# Tuning a nanobody against an Hsp90 ATPase activator homologue domain

The target is an Activator of Hsp90 ATPase homologue 1/2-like C-terminal domain-containing protein from Acidimicrobiales.

Target sequence: MSTFPSTPTGRVVTTGAGARLVIERTFKASIEDVWASLTEPDRLARWYGTLVGAARPGETVMVTMTAEEDAVAEPARILACDPPHRFVVEVGVQDPPWHLSVDLVETEGVTTMTFVQTLTDDVDVSDVGPGWEFYADRLTAALSGGVMPDWDADGYLDELSPHYARQRP

Starting nanobody, numbered sequentially rather than by an antibody scheme: QVQLQESGGGLVQPGGSLRLSCAASGDIIRLKTMGWYRQSPGKQRELVATIINLPGFDHVYSVKGRFTISRENAKNAWYLQMNSLKPEDTGVYYCHAVDRKGVESWGQGTQVTVSS

Modelled complex:
């Protein structure tokens, strides 16, 4: 069993177009299985939260992150969906909403996921980065049938915030 | 328990703006919620705006569209921007926080008066 948190894979990339949080993870699973875990309501509920609505480009779904008791539904507008390889969403009611993308590539039974969040000045990556590492570890556990990490008990913020704080754009 | 101190209250004319600040004694990224309440004369204390700190995501809620809550982690502070103020917005405004153990903290309050 892997200990939690996993060694962080995320990095902040800054270009002329702005800063992005990039997290790359590998899973010993088919691309179809990883895609299903990211997009199908029954699968997503195992590790991330509930999804309500039609997940098609131009549509908005409602997502509730059920790892926390106080979670409320947030809108996620689907900008692109190319199964089983890529989706792009805008999440939340804030302006601008969070812009997130996921790309999947499989080689010989191992799927690599590249997650990207566009960073705006109001986003503190030392808070957000540990959060995405937490959910990436939960996805790994869901795909493998392993033990789910706990945000507080496994110390995600304390353990991972320094890694991301050093990378603030 | 985090200690909270409000500032930025005062007298303002109708249609004006104020920005309230809440300074926290500890690292606010460790808080579960950060928010603002108010108490108008003769009424009970009521929620104005809140930030719920979820893993990797903030949920932001404000009762009135004229009011915007925001946070600044580097300064251990959060804010309430109040625009287009009306006389009914008069009251004492309190910052409020809940840590991840469920412990609540309140500021002492700052008076906002909207009057000609």

Every structure and change in binding described here is predicted, not measured.

## Round 1

Should we expect p.Leu54Arg/p.Phe57Thr/p.Asp58Pro to leave binding intact, or change it?

Prediction: Change it, for the worse. In the starting binder's CDR2, Leu54 rests against target Glu68, Phe57 lies on target Met65, Glu74 and Trp98, and Asp58 sits near the like-charged target Asp127. The variant cannot be placed reliably, so its contacts are unknown and no single mutation can be blamed.

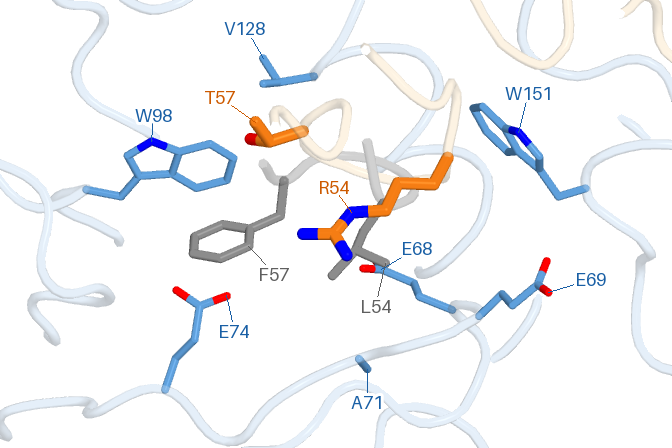
p.Leu54Arg/p.Phe57Thr near target Glu68, Glu74 and Trp98, with old side chains gray, new ones orange and target residues blue. Here and below, any dashes link polar atoms that lie close in one sampled model; the text counts only contacts that most of the models share.

## Round 2

Is the p.Asn53Arg variant a downgrade from the current lead?

Prediction: No, an upgrade. Asn53 in CDR2 only grazes target Asp127, whereas the longer, positive arginine forms a salt bridge with it. Binder Asn73 also gains a hydrogen bond to that aspartate, and binder Ile52 meets target Asp70. These gains apparently outweigh a lost hydrogen bond from binder His59 to target Glu74. Arg53 is carried forward.

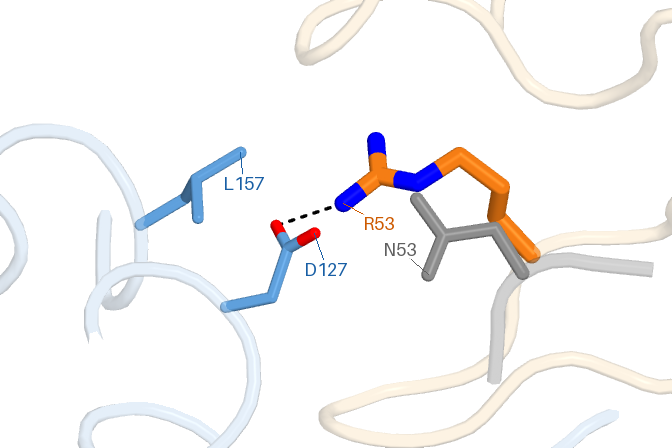
p.Asn53Arg with target Asp127 and Leu157.

## Round 3

Is there any binding benefit from p.Arg30Phe?

Prediction: None; it is a major liability. Arg30 in CDR1 makes a salt bridge with target Asp158, which an uncharged aromatic ring cannot replace. The variant has no dependable modelled position on the target, suggesting that this charge pair helps anchor the binder.

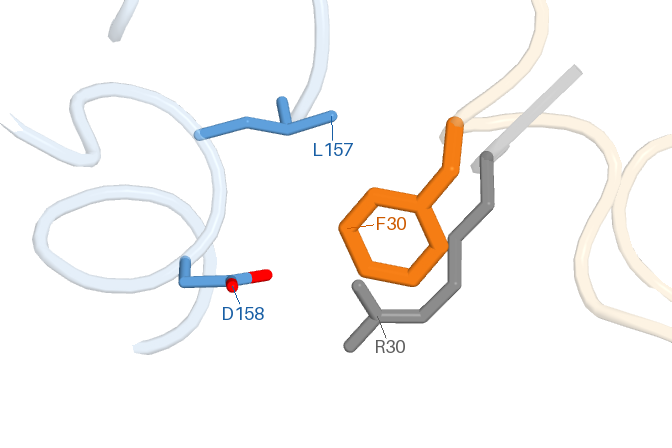
p.Arg30Phe with target Leu157 and Asp158.

## Round 4

Does p.Gly56Pro hurt binding?

Prediction: No, it helps greatly. Gly56 in CDR2 has no side chain and only skims the target. Proline nestles against target Trp98, Val128, Gly131, Trp132 and Tyr135, probably filling a hydrophobic hollow that glycine left empty. Binder Phe57 now reaches target Val91, although binder Pro55 slips off target Glu68 and Phe134. Pro56 joins the current lead.

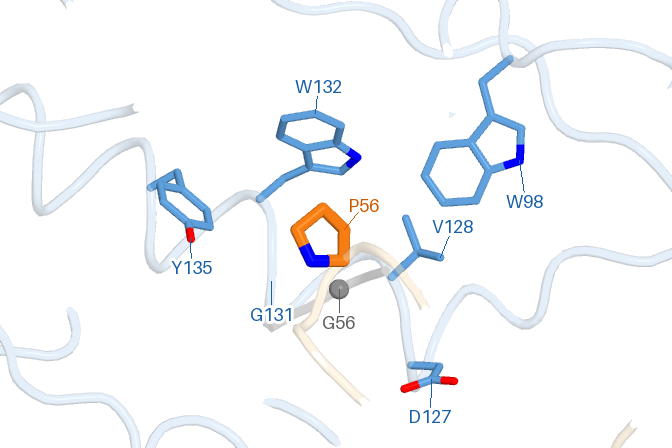
p.Gly56Pro with target Trp98, Val128, Gly131, Trp132 and Tyr135.

## Round 5

Will p.Arg100Gln preserve binding or alter it?

Prediction: Alter it, for the worse. Arg100 in CDR3 forms salt bridges with target Glu68 and Asp152 and leans on target Trp151. Neutral glutamine offers just a hydrogen bond to Trp151, and binder Lys32 also loses its bridge to target Asp70. In this pose, the hydrogen bond seems a poor trade for the charge pairs.

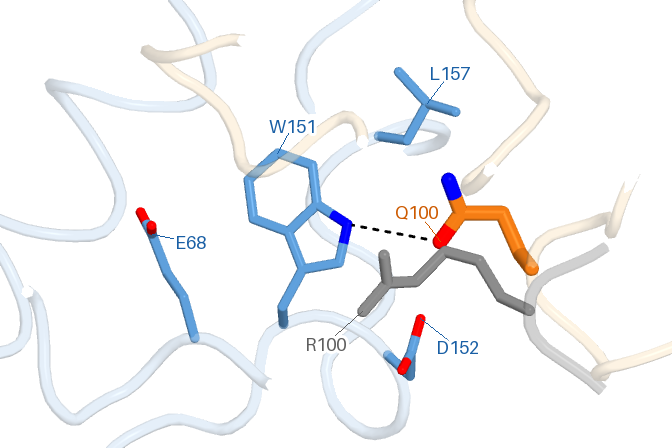
p.Arg100Gln with target Glu68, Trp151 and Asp152.

## Round 6

Should the p.Arg100His variant be considered a step down from the current lead?

Prediction: Yes, a downgrade. Histidine is shorter than arginine and mostly uncharged at neutral pH. It gives up the bridges to target Glu68 and Asp152, merely brushing the latter, and binder Lys32 again loses its bridge to target Asp70. The likely cost is that acidic groups are left without partners.

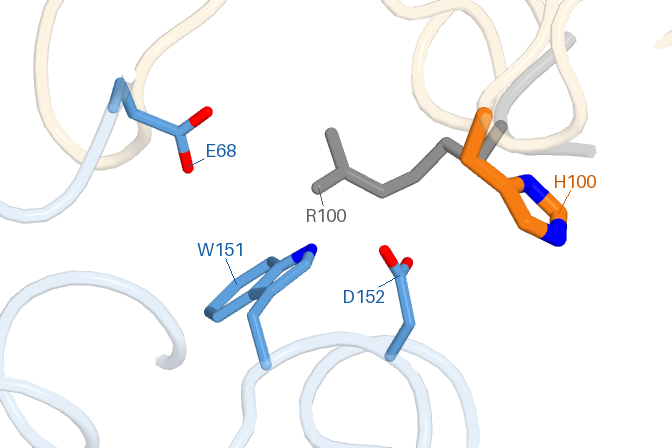
p.Arg100His with target Glu68, Trp151 and Asp152.

## Round 7

Does binding gain anything from p.Arg30Lys/p.Phe57Tyr/p.Arg100Lys?

Prediction: No, the combination is a severe liability. In the current lead, Arg30 pairs with target Asp158, Arg100 pairs with target Glu68 and Asp152, and Phe57 lies among target Met65, Val91, Trp98 and Trp132. Lysine keeps the charge but changes its reach, while tyrosine brings a hydroxyl to a largely nonpolar site. Any of these could matter, but no trustworthy pose emerges to show which.

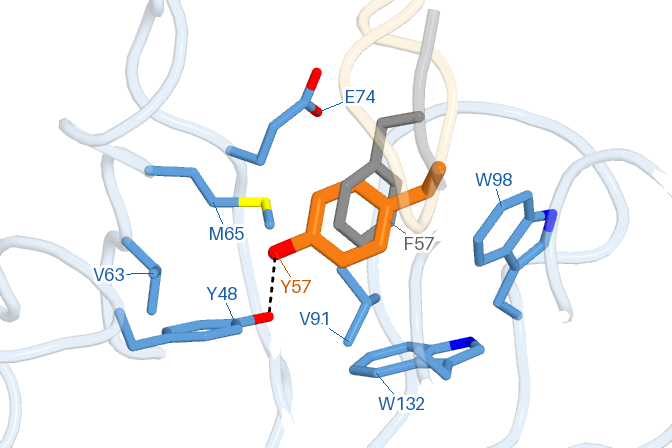
p.Phe57Tyr with target Met65, Val91, Trp98 and Trp132.

## Round 8

Does p.Ile52Tyr weaken binding?

Prediction: Yes, it does. Both side chains at this CDR2 position touch target Asp70, so the ring finds no new partner. Meanwhile, binder Lys32 loses its salt bridge to that aspartate and binder His59 leaves target Val72. The bulkier tyrosine may be disturbing its neighbours.

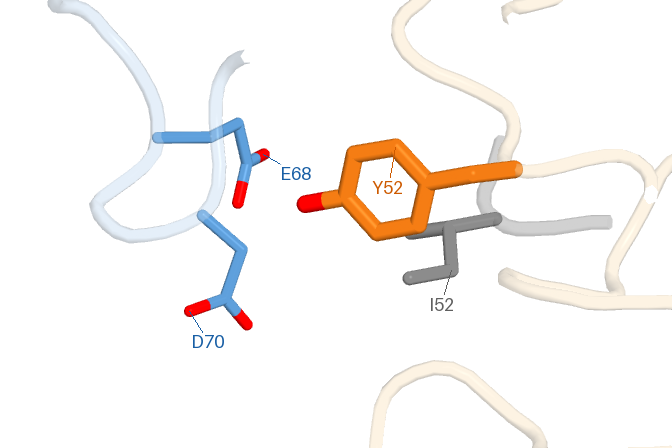
p.Ile52Tyr with target Glu68 and Asp70.

## Round 9

Should we expect binding to stay the same with p.Pro56Val/p.Phe57Arg/p.Arg100Gln, or to change?

Prediction: To change, for the better. Val56 occupies much the same hollow as proline and adds target Met65. Arg57 trades some of phenylalanine's nonpolar contacts for a salt bridge with target Glu74, while staying against Trp98. Both new residues make backbone hydrogen bonds with target Glu68. Gln100 gives up arginine's salt bridges but hydrogen-bonds to target Asp152 and the backbone of Trp151, Tyr156 and Leu157.

The pose shifts, moving binder Ile29 from target Leu157 to Ser126 and Ser161, and breaking the bridge from binder Lys32 to target Asp70. Gln100 fared worse alone, so its fit probably depends on this new setting. Credit belongs to the combination, and all three mutations are carried forward.

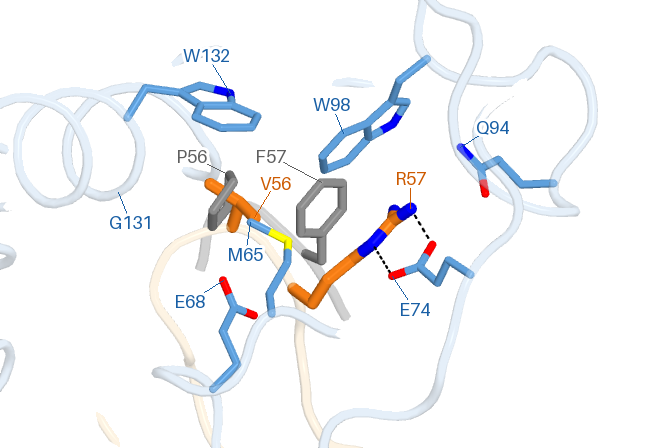
p.Pro56Val/p.Phe57Arg with target Met65, Glu68, Glu74, Trp98 and Trp132.

## Round 10

Does the p.Lys32Ile variant fall behind the current lead?

Prediction: Yes, far behind. In the shifted pose, Lys32 in CDR1 forms a salt bridge with target Asp152. Short, nonpolar isoleucine makes only glancing contact with target Trp151, Asp152 and Leu157, and binder Arg57 loses its backbone hydrogen bond with target Glu68. A new bond from binder Gln100 to the backbone of target Asp158 does not appear to compensate.

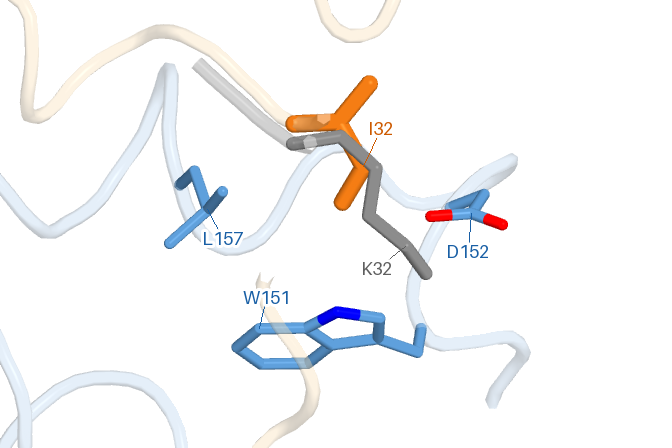
p.Lys32Ile with target Trp151, Asp152 and Leu157.

## Round 11

Is any binding advantage offered by p.Leu54Phe?

Prediction: No benefit, no harm. Phenylalanine lies against target Glu68 and Glu69 just as leucine does, and binder His59 picks up contact with Glu69. These acidic loop residues presumably offer a larger hydrophobic group little reward. Leu54 remains in the current lead.

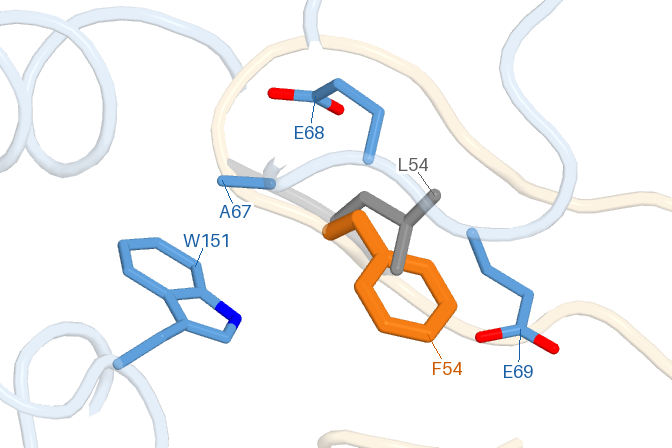
p.Leu54Phe with target Glu68, Glu69 and Trp151.

## Round 12

Does p.Leu31Tyr impair binding?

Prediction: No, binding is essentially unchanged. Leucine and tyrosine at this CDR1 position both make only marginal contact with target Leu157, so the ring and hydroxyl seem to have nothing to engage. The mutation is not kept.

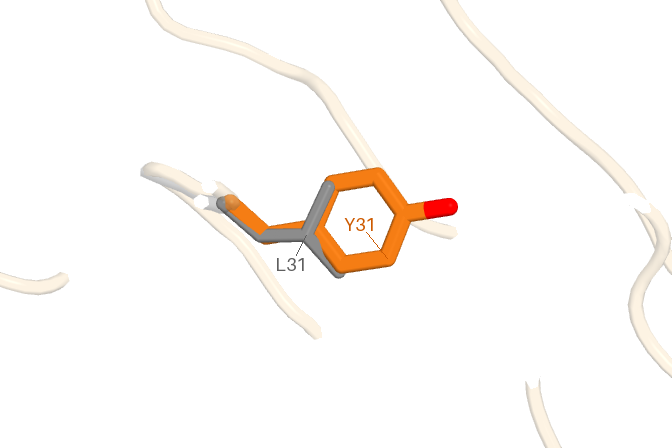
p.Leu31Tyr, with no target residue close enough to be drawn.

## Round 13

Will p.Leu54Gly leave binding as it is, or change it?

Prediction: Change it, for the better. Glycine gives up most of leucine's contact with target Glu68 and Glu69, but its neighbours gain. Binder Ile52 meets target Glu69, binder Val56 reaches target Val128, and binder Arg57 hydrogen-bonds to target Gln94. Removing the side chain may give CDR2 the room or flexibility to settle more closely, which neither leucine nor phenylalanine provides. Gly54 is carried forward.

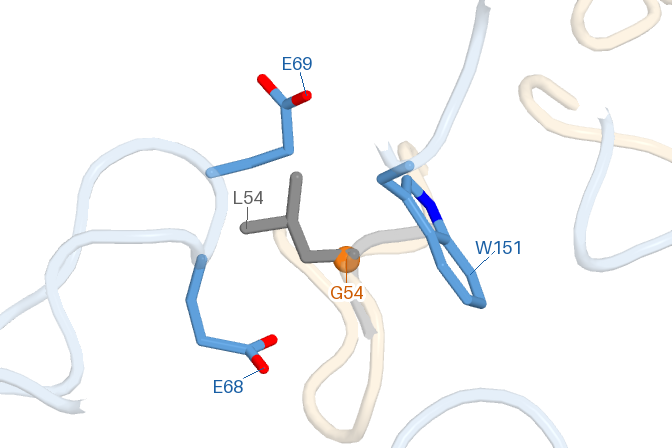
p.Leu54Gly with target Glu68, Glu69 and Trp151.

## Round 14

Should we count the p.Ile29Glu/p.Lys32Glu/p.Ile52Gly variant as a downgrade?

Prediction: Yes, a large one. In CDR1, Glu29 gains a salt bridge with target Arg168 but loses isoleucine's contacts with target Ser126 and Ser161. Glu32 replaces lysine's bridges to target Glu69 and Asp152 with a like charge beside Asp152. Gly52 lets go of target Glu69. The charge reversal at 32 is a plausible culprit, given round 10, but it is not isolated here.

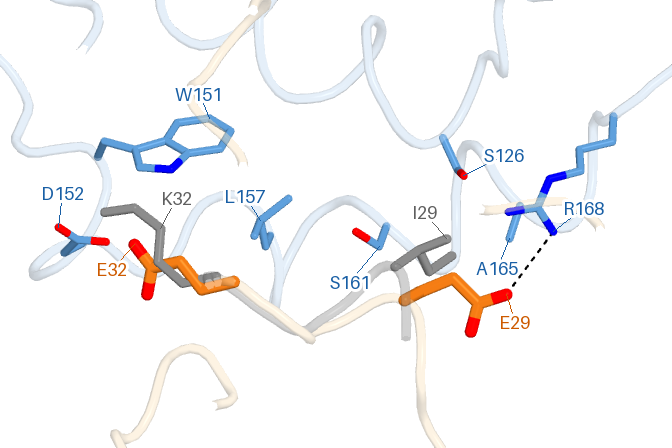
p.Ile29Glu/p.Lys32Glu with target Ser126, Asp152, Ser161 and Arg168.

## Round 15

Does p.Arg57Glu bring any binding benefit?

Prediction: None; it is a serious liability. Arg57 bridges to target Glu74, hydrogen-bonds to Gln94 and lies against Trp98. Glutamate loses these interactions and puts a negative charge beside Glu74, although it touches target Met65 and keeps the backbone bond with target Glu68. Binder residues 52, 53 and 55 also lose contacts, suggesting that repulsion unsettles the wider loop.

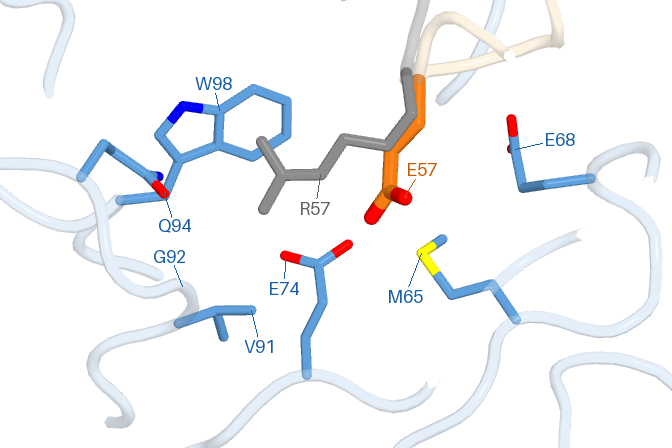
p.Arg57Glu with target Met65, Glu68, Glu74, Gln94 and Trp98.

## Round 16

Is binding harmed by p.Lys101Arg?

Prediction: No, it stays about the same. Lys101 in CDR3 hardly reaches target Asp158, while arginine forms a salt bridge with it. The contacts do not explain why this brings no gain, though binder Arg30 already pairs with that aspartate. Lys101 stays.

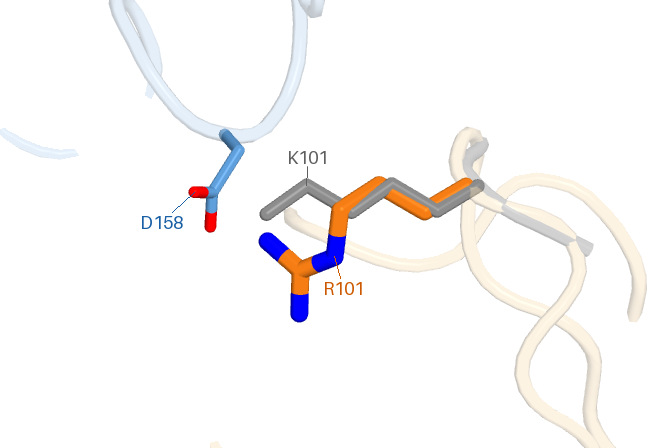
p.Lys101Arg with target Asp158.

## Round 17

Should we expect p.Leu31Ile to maintain binding or shift it?

Prediction: Maintain it. Isoleucine, like leucine, sits at the fringe of target Leu157, and binder Lys32 fits a little more snugly against target Asp152. Together with the tyrosine variant, this suggests that position 31 contributes little. The current lead is unchanged.

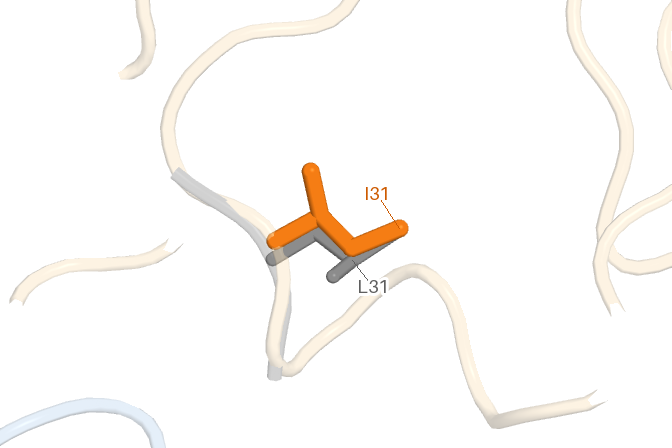
p.Leu31Ile, with no target residue near enough to appear.

## Round 18

Is the p.Pro55Met variant a step back from the current lead?

Prediction: Yes, a long step back. Pro55 in CDR2 sits against target Glu68, Gly131, Phe134, Tyr135 and Trp151. Methionine loses Gly131 but keeps the rest, adding target Ala67 and a backbone hydrogen bond with Glu68. However, binder Arg53, Val56 and Arg57 lose close contact with target Leu157, Val128 and Glu68, respectively. Proline's compact, rigid ring probably holds the loop in a shape that serves its neighbours.

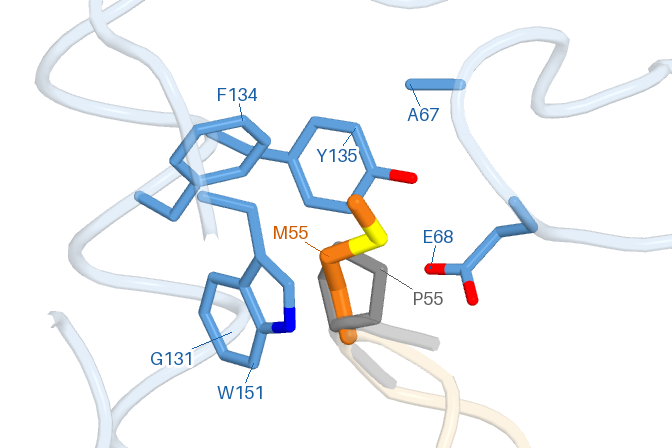
p.Pro55Met with target Ala67, Glu68, Gly131, Phe134, Tyr135 and Trp151.

## The final design and what the target favors

The best design overall comes from round 13 and carries p.Asn53Arg/p.Leu54Gly/p.Gly56Val/p.Phe57Arg/p.Arg100Gln. It is predicted to bind far better than the starting nanobody, and its interface is modelled with confidence.

Final sequence: QVQLQESGGGLVQPGGSLRLSCAASGDIIRLKTMGWYRQSPGKQRELVATIIRGPVRDHVYSVKGRFTISRENAKNAWYLQMNSLKPEDTGVYYCHAVDQKGVESWGQGTQVTVSS

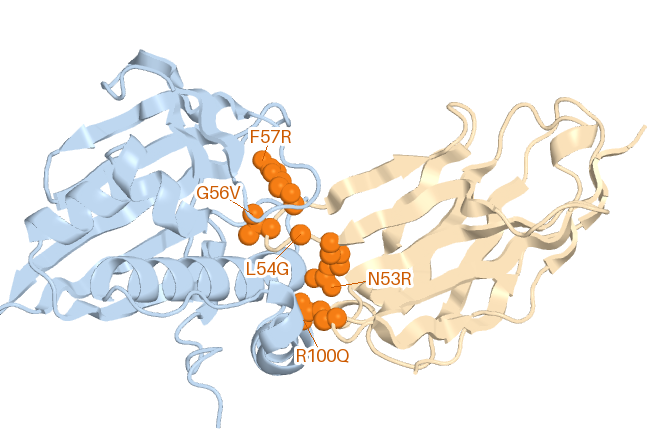
The final complex, with the target pale blue, the binder pale orange and side chains that differ from the start as orange spheres.

The predictions favor a compact nonpolar centre in CDR2: proline at binder position 55 against target Phe134, Tyr135 and Trp151, and valine or proline at 56 against target Trp98, Val128 and Trp132. Beside them, glycine is preferred at 54.

Around this centre, they favor positive side chains facing the target's acids. Binder Arg30 pairs with target Asp158, Lys32 with Glu69 and Asp152, Arg53 and framework Arg71 with Asp127, and Arg57 with Glu74. Binder position 100 depends on context, with arginine preferred in the original pose and hydrogen-bonding glutamine fitting the shifted one.

The predictions argue against uncharged hydrophobic replacements at binder positions 30 and 32, acids facing target Glu74 or Asp152, tyrosine at 52 and methionine at 55. The swaps tried at 31 and 101 make little difference, and a new contact is worth having only if the neighbouring interactions survive it.